Side-chain swaps in an antibody Fv against serine O-acetyltransferase

The target is serine O-acetyltransferase from Clostridium perfringens, possibly a single domain of it.

Target sequence: MNRLKYKYGYEISSNAKIGEGFYIGHLGPIIINPKAKLGKNINISSGVTIGQQNRVDKKGYPTICDNVWIGANAIIVGNINIGKNVLIAPGAYINFDVPDNSIVIGNPGIVKENKKATDGYLQYKI

Starting Fv, with heavy and light chains each numbered sequentially: VH: QVQLVQSGAEVKKPGASVKVSCKASGYTYTSYDIHWVRQAPGQGLEWMGRIFTPNGNTKYAPRLQDRVTMTRDTSTSTVYMELSSLRSEDTAVYYCASPSVSGDYWGQGTTVTVSS VL: DVVMTQSPLSLPVTLGQPASISCKSSQSLRSEYGLYDVNWFQQRPGQSPRRLIYQDDDRDPGVPDRFSGSGSGTDFTLKISRVEAEDVGVYYCLQDDIQSLLFGQGTRLEIK

Predicted complex (target, then binder):
Amino acid sequence: MNRLKYKYGYEISSNAKIGEGFYIGHLGPIIINPKAKLGKNINISSGVTIGQQNRVDKKGYPTICDNVWIGANAIIVGNINIGKNVLIAPGAYINFDVPDNSIVIGNPGIVKENKKATDGYLQYKI
Amino acid sequence: QVQLVQSGAEVKKPGASVKVSCKASGYTYTSYDIHWVRQAPGQGLEWMGRIFTPNGNTKYAPRLQDRVTMTRDTSTSTVYMELSSLRSEDTAVYYCASPSVSGDYWGQGTTVTVSS
Amino acid sequence: DVVMTQSPLSLPVTLGQPASISCKSSQSLRSEYGLYDVNWFQQRPGQSPRRLIYQDDDRDPGVPDRFSGSGSGTDFTLKISRVEAEDVGVYYCLQDDIQSLLFGQGTRLEIK
């Protein structure tokens, strides 16, 4: 793990709770806080941060449910819940709860609910 | 269950402003987007704009963007629509709405009458 | 500048017969993430609008299965397999863009 951290910029603790079907699509910096919880079939691109928030009402770490695709350079922070079947577009900033069946776009993030949110995006889904 | 409850009817003179409130109650995770839609007598539905309540991000219909402002008060789960420089053509029923995958929620409507 | 155009604008129908309402967009409604979809709303006399169909062809809870939506690209259709007296009202198609709602002009359905 340390060699990959220095060479490729991955910072993923062995203590992180990550479900089956975890997929990293590209080499590059990825930071996952050790107290974050990731469900099944999480796909992550490079430049993603899943991190802590230290302020007031969202202090803590994210919980991410099953079947979530996380685009390049997305930032997910705080004591928030990301629902099932969520597509997080590249570069999105999320510090709020995201319901099941959603697409999140932009910085600051905007949610659109969609039953087909991750259709065609998840790799090696189980 | 989620309800959207709007403020009461208003009568205004041309040139005045009106501010309509929409309070969300019940299960709140499905009410992140609040749209405002108006309907003039005998006419169809016209989208005015929307507010994304977690961060206050807004988008307005181009024809109204000079006169409409949408805000929210997260402590009371209330959004507001203010329309300025009122004209007789602004006479309509104004709805707040949150149509989403998890549910279709509409306020009861607020009648705004603009007359001399 | 997407425009949603409905036809017909007035639709008299014999009770028990099928009805079909067309909605055309001026541009194709598919985005990179599938963010654009078409919804259908019913407004009965004196009431707020009520959604029947979302995401092109999904029925809302409590909507009878005689209502169905279909279409792709620029052409969308709401069908009522057998019109009932309670179906009288105005029907709107709506494009749900991530940030905006674009309504058609409405179709008035009447029993003749």

All structures and binding outcomes here are computer predictions, not measurements.

1. Heavy V101L + light R30V is more likely to bind than the starting design, by the model, and becomes the parent sequence. In CDR-H3, V101 lies against target E113 and N114. The longer leucine also reaches target K115 and makes a backbone hydrogen bond to E113. Heavy S100 loses its hydrogen bond to E113, while heavy S31 gains one to the target D97 backbone. Light position 30 has no stable contact either way, so leucine's reach is the likelier explanation, though it is not tested alone.

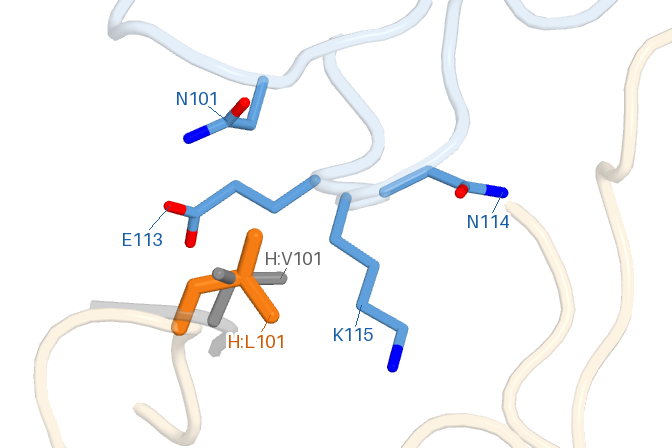
Heavy V101L beside target N101, E113, N114 and K115, with the old side chain gray, the new one orange and target residues blue. Dashes in these pictures mark polar contacts in a single prediction; the text counts only contacts that most of the models share.

2. Heavy L101F + heavy S102P + light L35I gives a variant the model finds far less likely to bind. Phenylalanine leaves target E113–K115, giving up the backbone hydrogen bond, and settles on target P99 and V111. The rigid ring may fit leucine's site poorly, or the adjacent proline, which only grazes E113, may distort CDR-H3. Light I35 keeps its backbone bond to target K112 and adds contact with target I103.

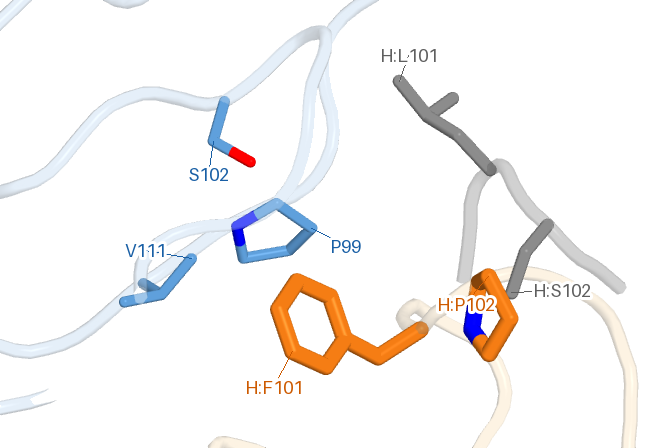
Heavy L101F + heavy S102P near target P99, S102 and V111, with the old binder overlaid on the new pose.

3. With heavy F52G + light Y36I + light D37Y + light D97S, predicted binding becomes far less likely. No reliable pose emerges, so only the old contacts offer clues. Glycine removes the CDR-H2 ring that covers target F96 and V111, and light D37Y removes a salt bridge to target K112. Either could be costly, whereas light Y36 and D97 only brush K112 in the parent sequence.

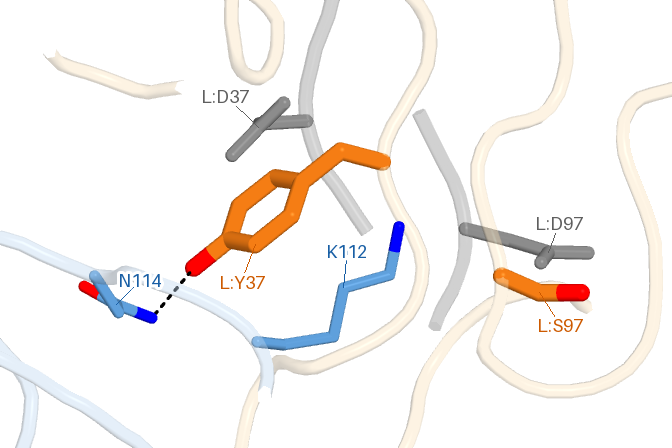
Light D37Y + light D97S with target K112 and N114.

4. Heavy N55I + heavy L101R is much less likely to bind, according to the model. Isoleucine turns a glancing contact with target P108 into fuller packing. Arginine lies against target P99 and E113 but loses leucine's backbone bond and its contacts with target N114 and K115. Light D96 also loses its salt bridge to target K112. A positive charge may be poorly suited to a site so near these lysines.

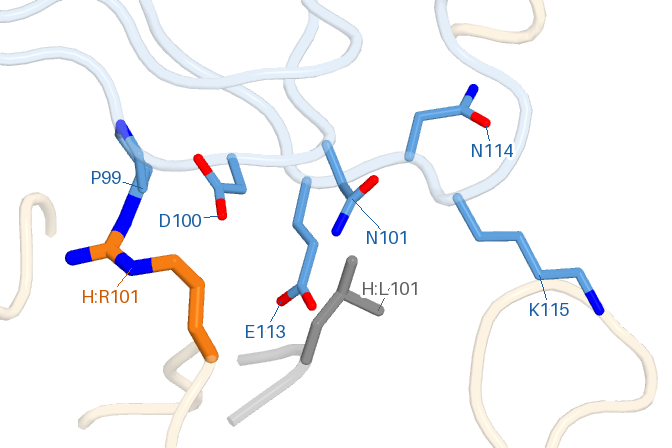
Heavy L101R among target P99, D100, N101, E113, N114 and K115.

5. Heavy R50K + heavy F52D + heavy N55H, all in CDR-H2, lowers the modelled likelihood of binding. Aspartate retains none of the packing of F52 on target F96 and V111, and lysine drops the faint contact of R50 with target I110. Histidine only skims target N95, F96 and P108. Heavy S31 loses its bond to target D97, and light I98 leaves target I105. Replacing an aromatic ring with a charge on a hydrophobic patch is the most plausible cause.

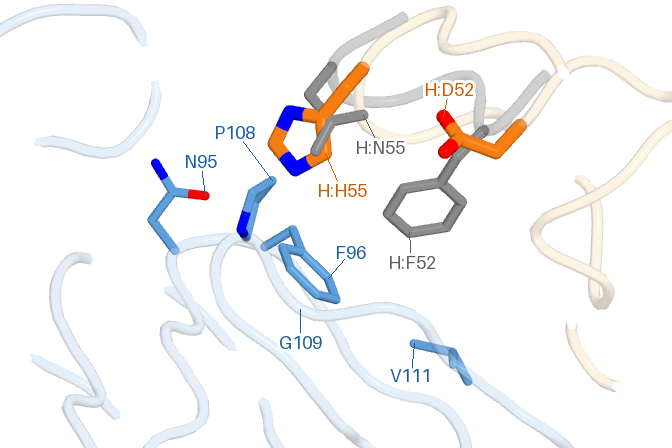
Heavy N55H + heavy F52D facing target N95, F96, P108, G109 and V111.

6. For heavy L101S + light E32M + light Y33V + light Q55W, the model finds binding less likely. Serine hydrogen-bonds to target E113 but lacks leucine's packing. In CDR-L1, methionine forfeits the hydrogen bonds of E32 to target Y121. Valine keeps target L87 and adds I103, but loses tyrosine's contacts with A89, P90 and Y121. Tryptophan spreads over target N101 and E113–K115 and bonds to the E113 backbone, replacing glutamine's bonds to N114 and the K115 backbone. The new packing apparently does not offset these losses.

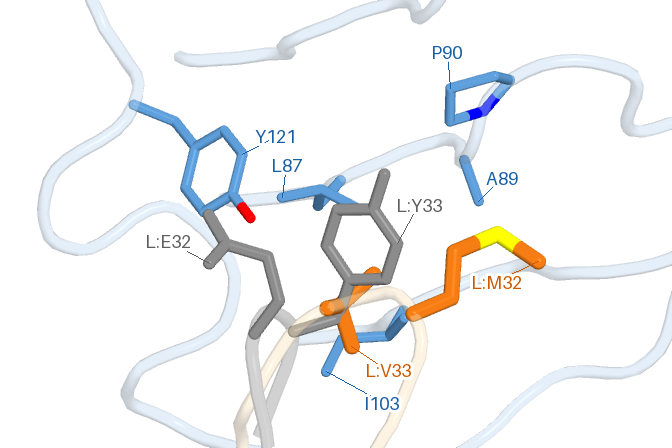
Light Y33V + light E32M near target L87, A89, P90, I103 and Y121.

7. Heavy S100V + light Y33D leaves the Fv far less likely to bind, by the model. Heavy position 100 is marginal to target E113 before and after. Aspartate hydrogen-bonds to target Y121 but abandons tyrosine's packing there and on L87, A89 and P90. Light D96 also loses a backbone bond to target K112. Together with the previous variant, this suggests that the largely nonpolar patch prefers a broad ring.

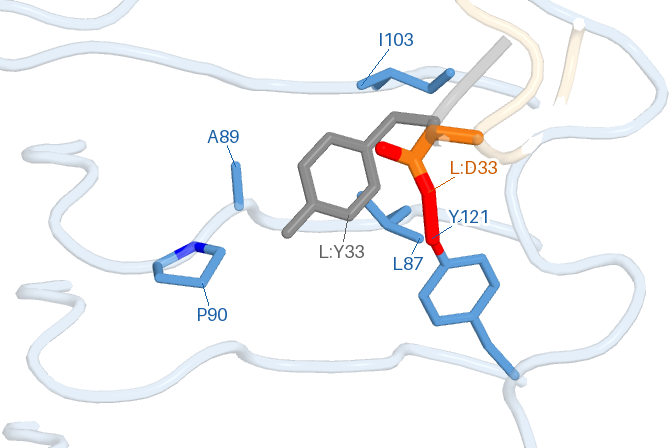
Light Y33D against target L87, A89, P90, I103 and Y121.

8. Heavy P54K + light Y36N makes binding less likely in the model. Lysine packs on target F96 as proline does, and asparagine loses only a fleeting contact with target K112. Heavy R50 gains packing on target I110, while light D96 loses its backbone bond to K112. These modest changes do not clearly explain the result, and altered loop shape may contribute.

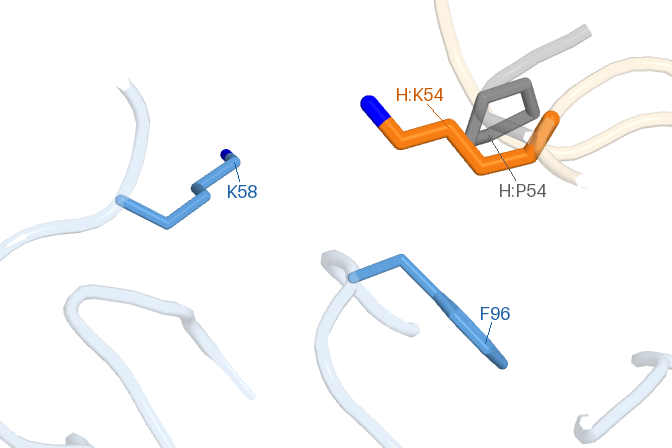
Heavy P54K with target K58 and F96.

9. Heavy P99E + heavy S100T + light L35T is more likely to bind, by the model, and is carried forward as the parent sequence. Heavy position 99 makes no stable contact before or after, position 100 still just grazes target E113, and light T35 loses leucine's backbone bond to target K112. The gains lie elsewhere: heavy R50 packs on target I110, heavy F52 on G109, and light Q99 on I105. The benefit may therefore come from how the loops settle.

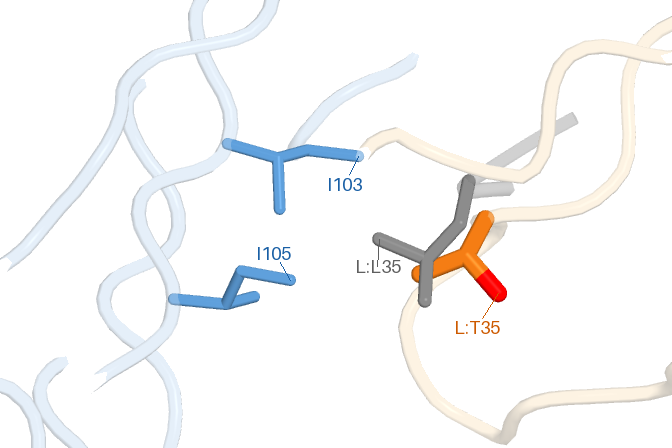
Light L35T near target I103 and I105.

10. The model rates heavy T53P + heavy P54A + light Y36A less likely to bind. Heavy position 53 stays off the target, A54 still meets target F96, and light A36 lightly touches target K112. Heavy Y32 and N55 gain packing, but heavy Y29 leaves target P99 and light Q99 leaves target I105. Moving the proline may reshape CDR-H2, although the mixed contact changes give no firm explanation.

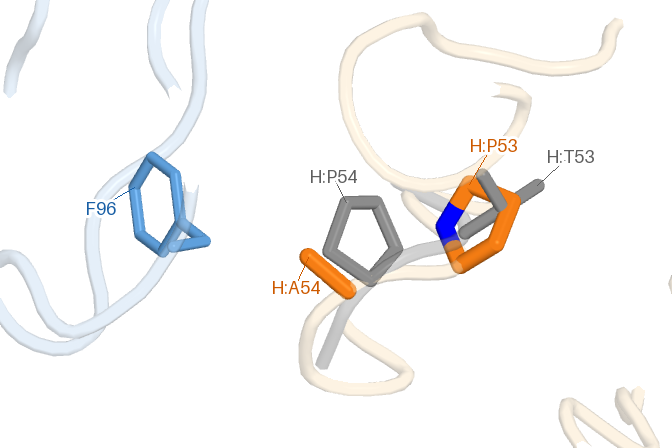
Heavy P54A + heavy T53P beside target F96.

11. Heavy L101E + light D58T + light I98F makes binding far less likely, by the model. The variant has no dependable pose. In the parent sequence, heavy L101 rests on target N101 and E113–K115, light D58 forms a salt bridge with target K115, and light I98 nestles against target I103, I105, I110 and K112. Glutamate might repel E113 and phenylalanine might crowd the isoleucines, but the effects cannot be separated.

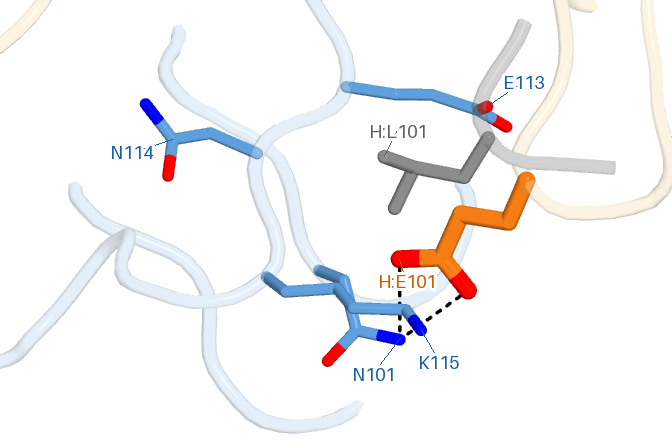
Heavy L101E with target N101, E113, N114 and K115.

12. Heavy Y29S + heavy S31R + heavy R50L + light D96N reduces the predicted chance of binding. In CDR-H1, S29 loses tyrosine's packing on target P99 and its hydrogen bond to target E113, while R31 gives up serine's bond to the target D97 backbone. Heavy L50 scarcely reaches target I110. Neutral light N96 makes a backbone bond to target K112 in place of the salt bridge. Every swap weakens a contact, so the cost may be shared.

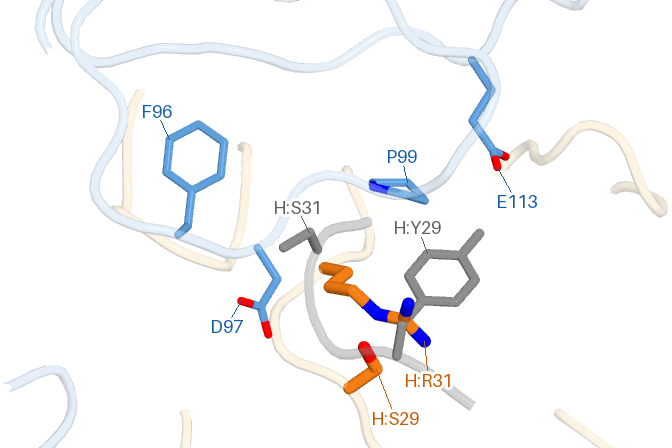
Heavy S31R + heavy Y29S near target F96, D97, P99 and E113.

13. Heavy D33S + light S31A is about as likely to bind as the parent sequence, by the model, and is not retained. Heavy position 33 loses a faint contact with target V111, and light position 31 stays clear of the target. Heavy E99 gains a salt bridge to target K112, without evident net benefit.

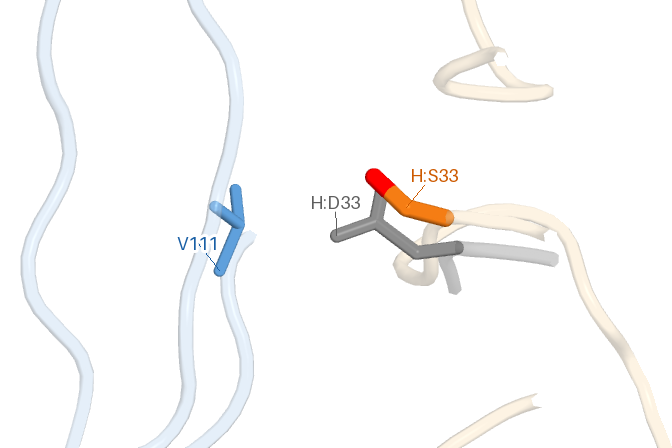
Heavy D33S beside target V111.

14. With heavy D33S + heavy G56A + light L29V + light D58S, the model finds binding more likely, and the swaps are kept. Light S58 hydrogen-bonds to target K115 in place of aspartate's packing and salt bridge, so that charge pair appears dispensable. Heavy position 33 remains marginal to target V111, and heavy 56 and light 29 make no stable contact. The contacts do not reveal the source of the gain.

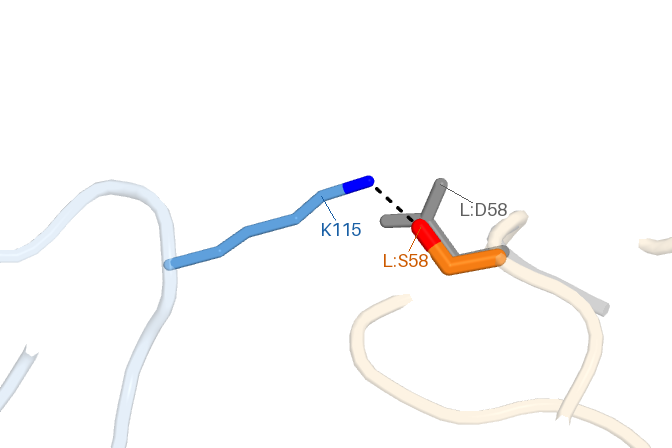
Light D58S with target K115.

Variant 14 is the best overall and is far more likely to bind than the starting design, by the model, with a confidently predicted interface. It carries heavy D33S + G56A + P99E + S100T + V101L and light L29V + R30V + L35T + D58S.

Final sequence: VH: QVQLVQSGAEVKKPGASVKVSCKASGYTYTSYSIHWVRQAPGQGLEWMGRIFTPNANTKYAPRLQDRVTMTRDTSTSTVYMELSSLRSEDTAVYYCASETLSGDYWGQGTTVTVSS VL: DVVMTQSPLSLPVTLGQPASISCKSSQSVVSEYGTYDVNWFQQRPGQSPRRLIYQDDSRDPGVPDRFSGSGSGTDFTLKISRVEAEDVGVYYCLQDDIQSLLFGQGTRLEIK

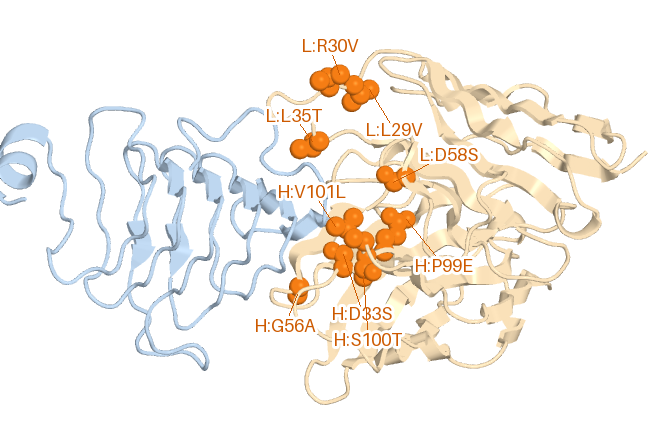
The final complex, with the target pale blue, the binder pale orange and side chains that differ from the start as orange spheres.

The predictions favor nonpolar cover for the target's hydrophobic patches, although these preferences are inferred from combined swaps. Aromatic rings suit heavy 52, on target F96 and G109–V111, and light 33, on target L87, A89 and P90. Branched aliphatic side chains suit heavy 101, where leucine lies along target E113–K115, and light 98, where isoleucine meets target I103, I105 and I110. Acidic light D96 and heavy E99 pair with target K112, while light S58 suffices at target K115. Heavy Y29 and S31 and light E32 and Q55 supply hydrogen bonds to target E113, D97, Y121 and N114, respectively. The modelled results argue against small or charged replacements for the rings at heavy 52 and light 33, against charged, aromatic or small polar residues at heavy 101, and against replacing heavy P54.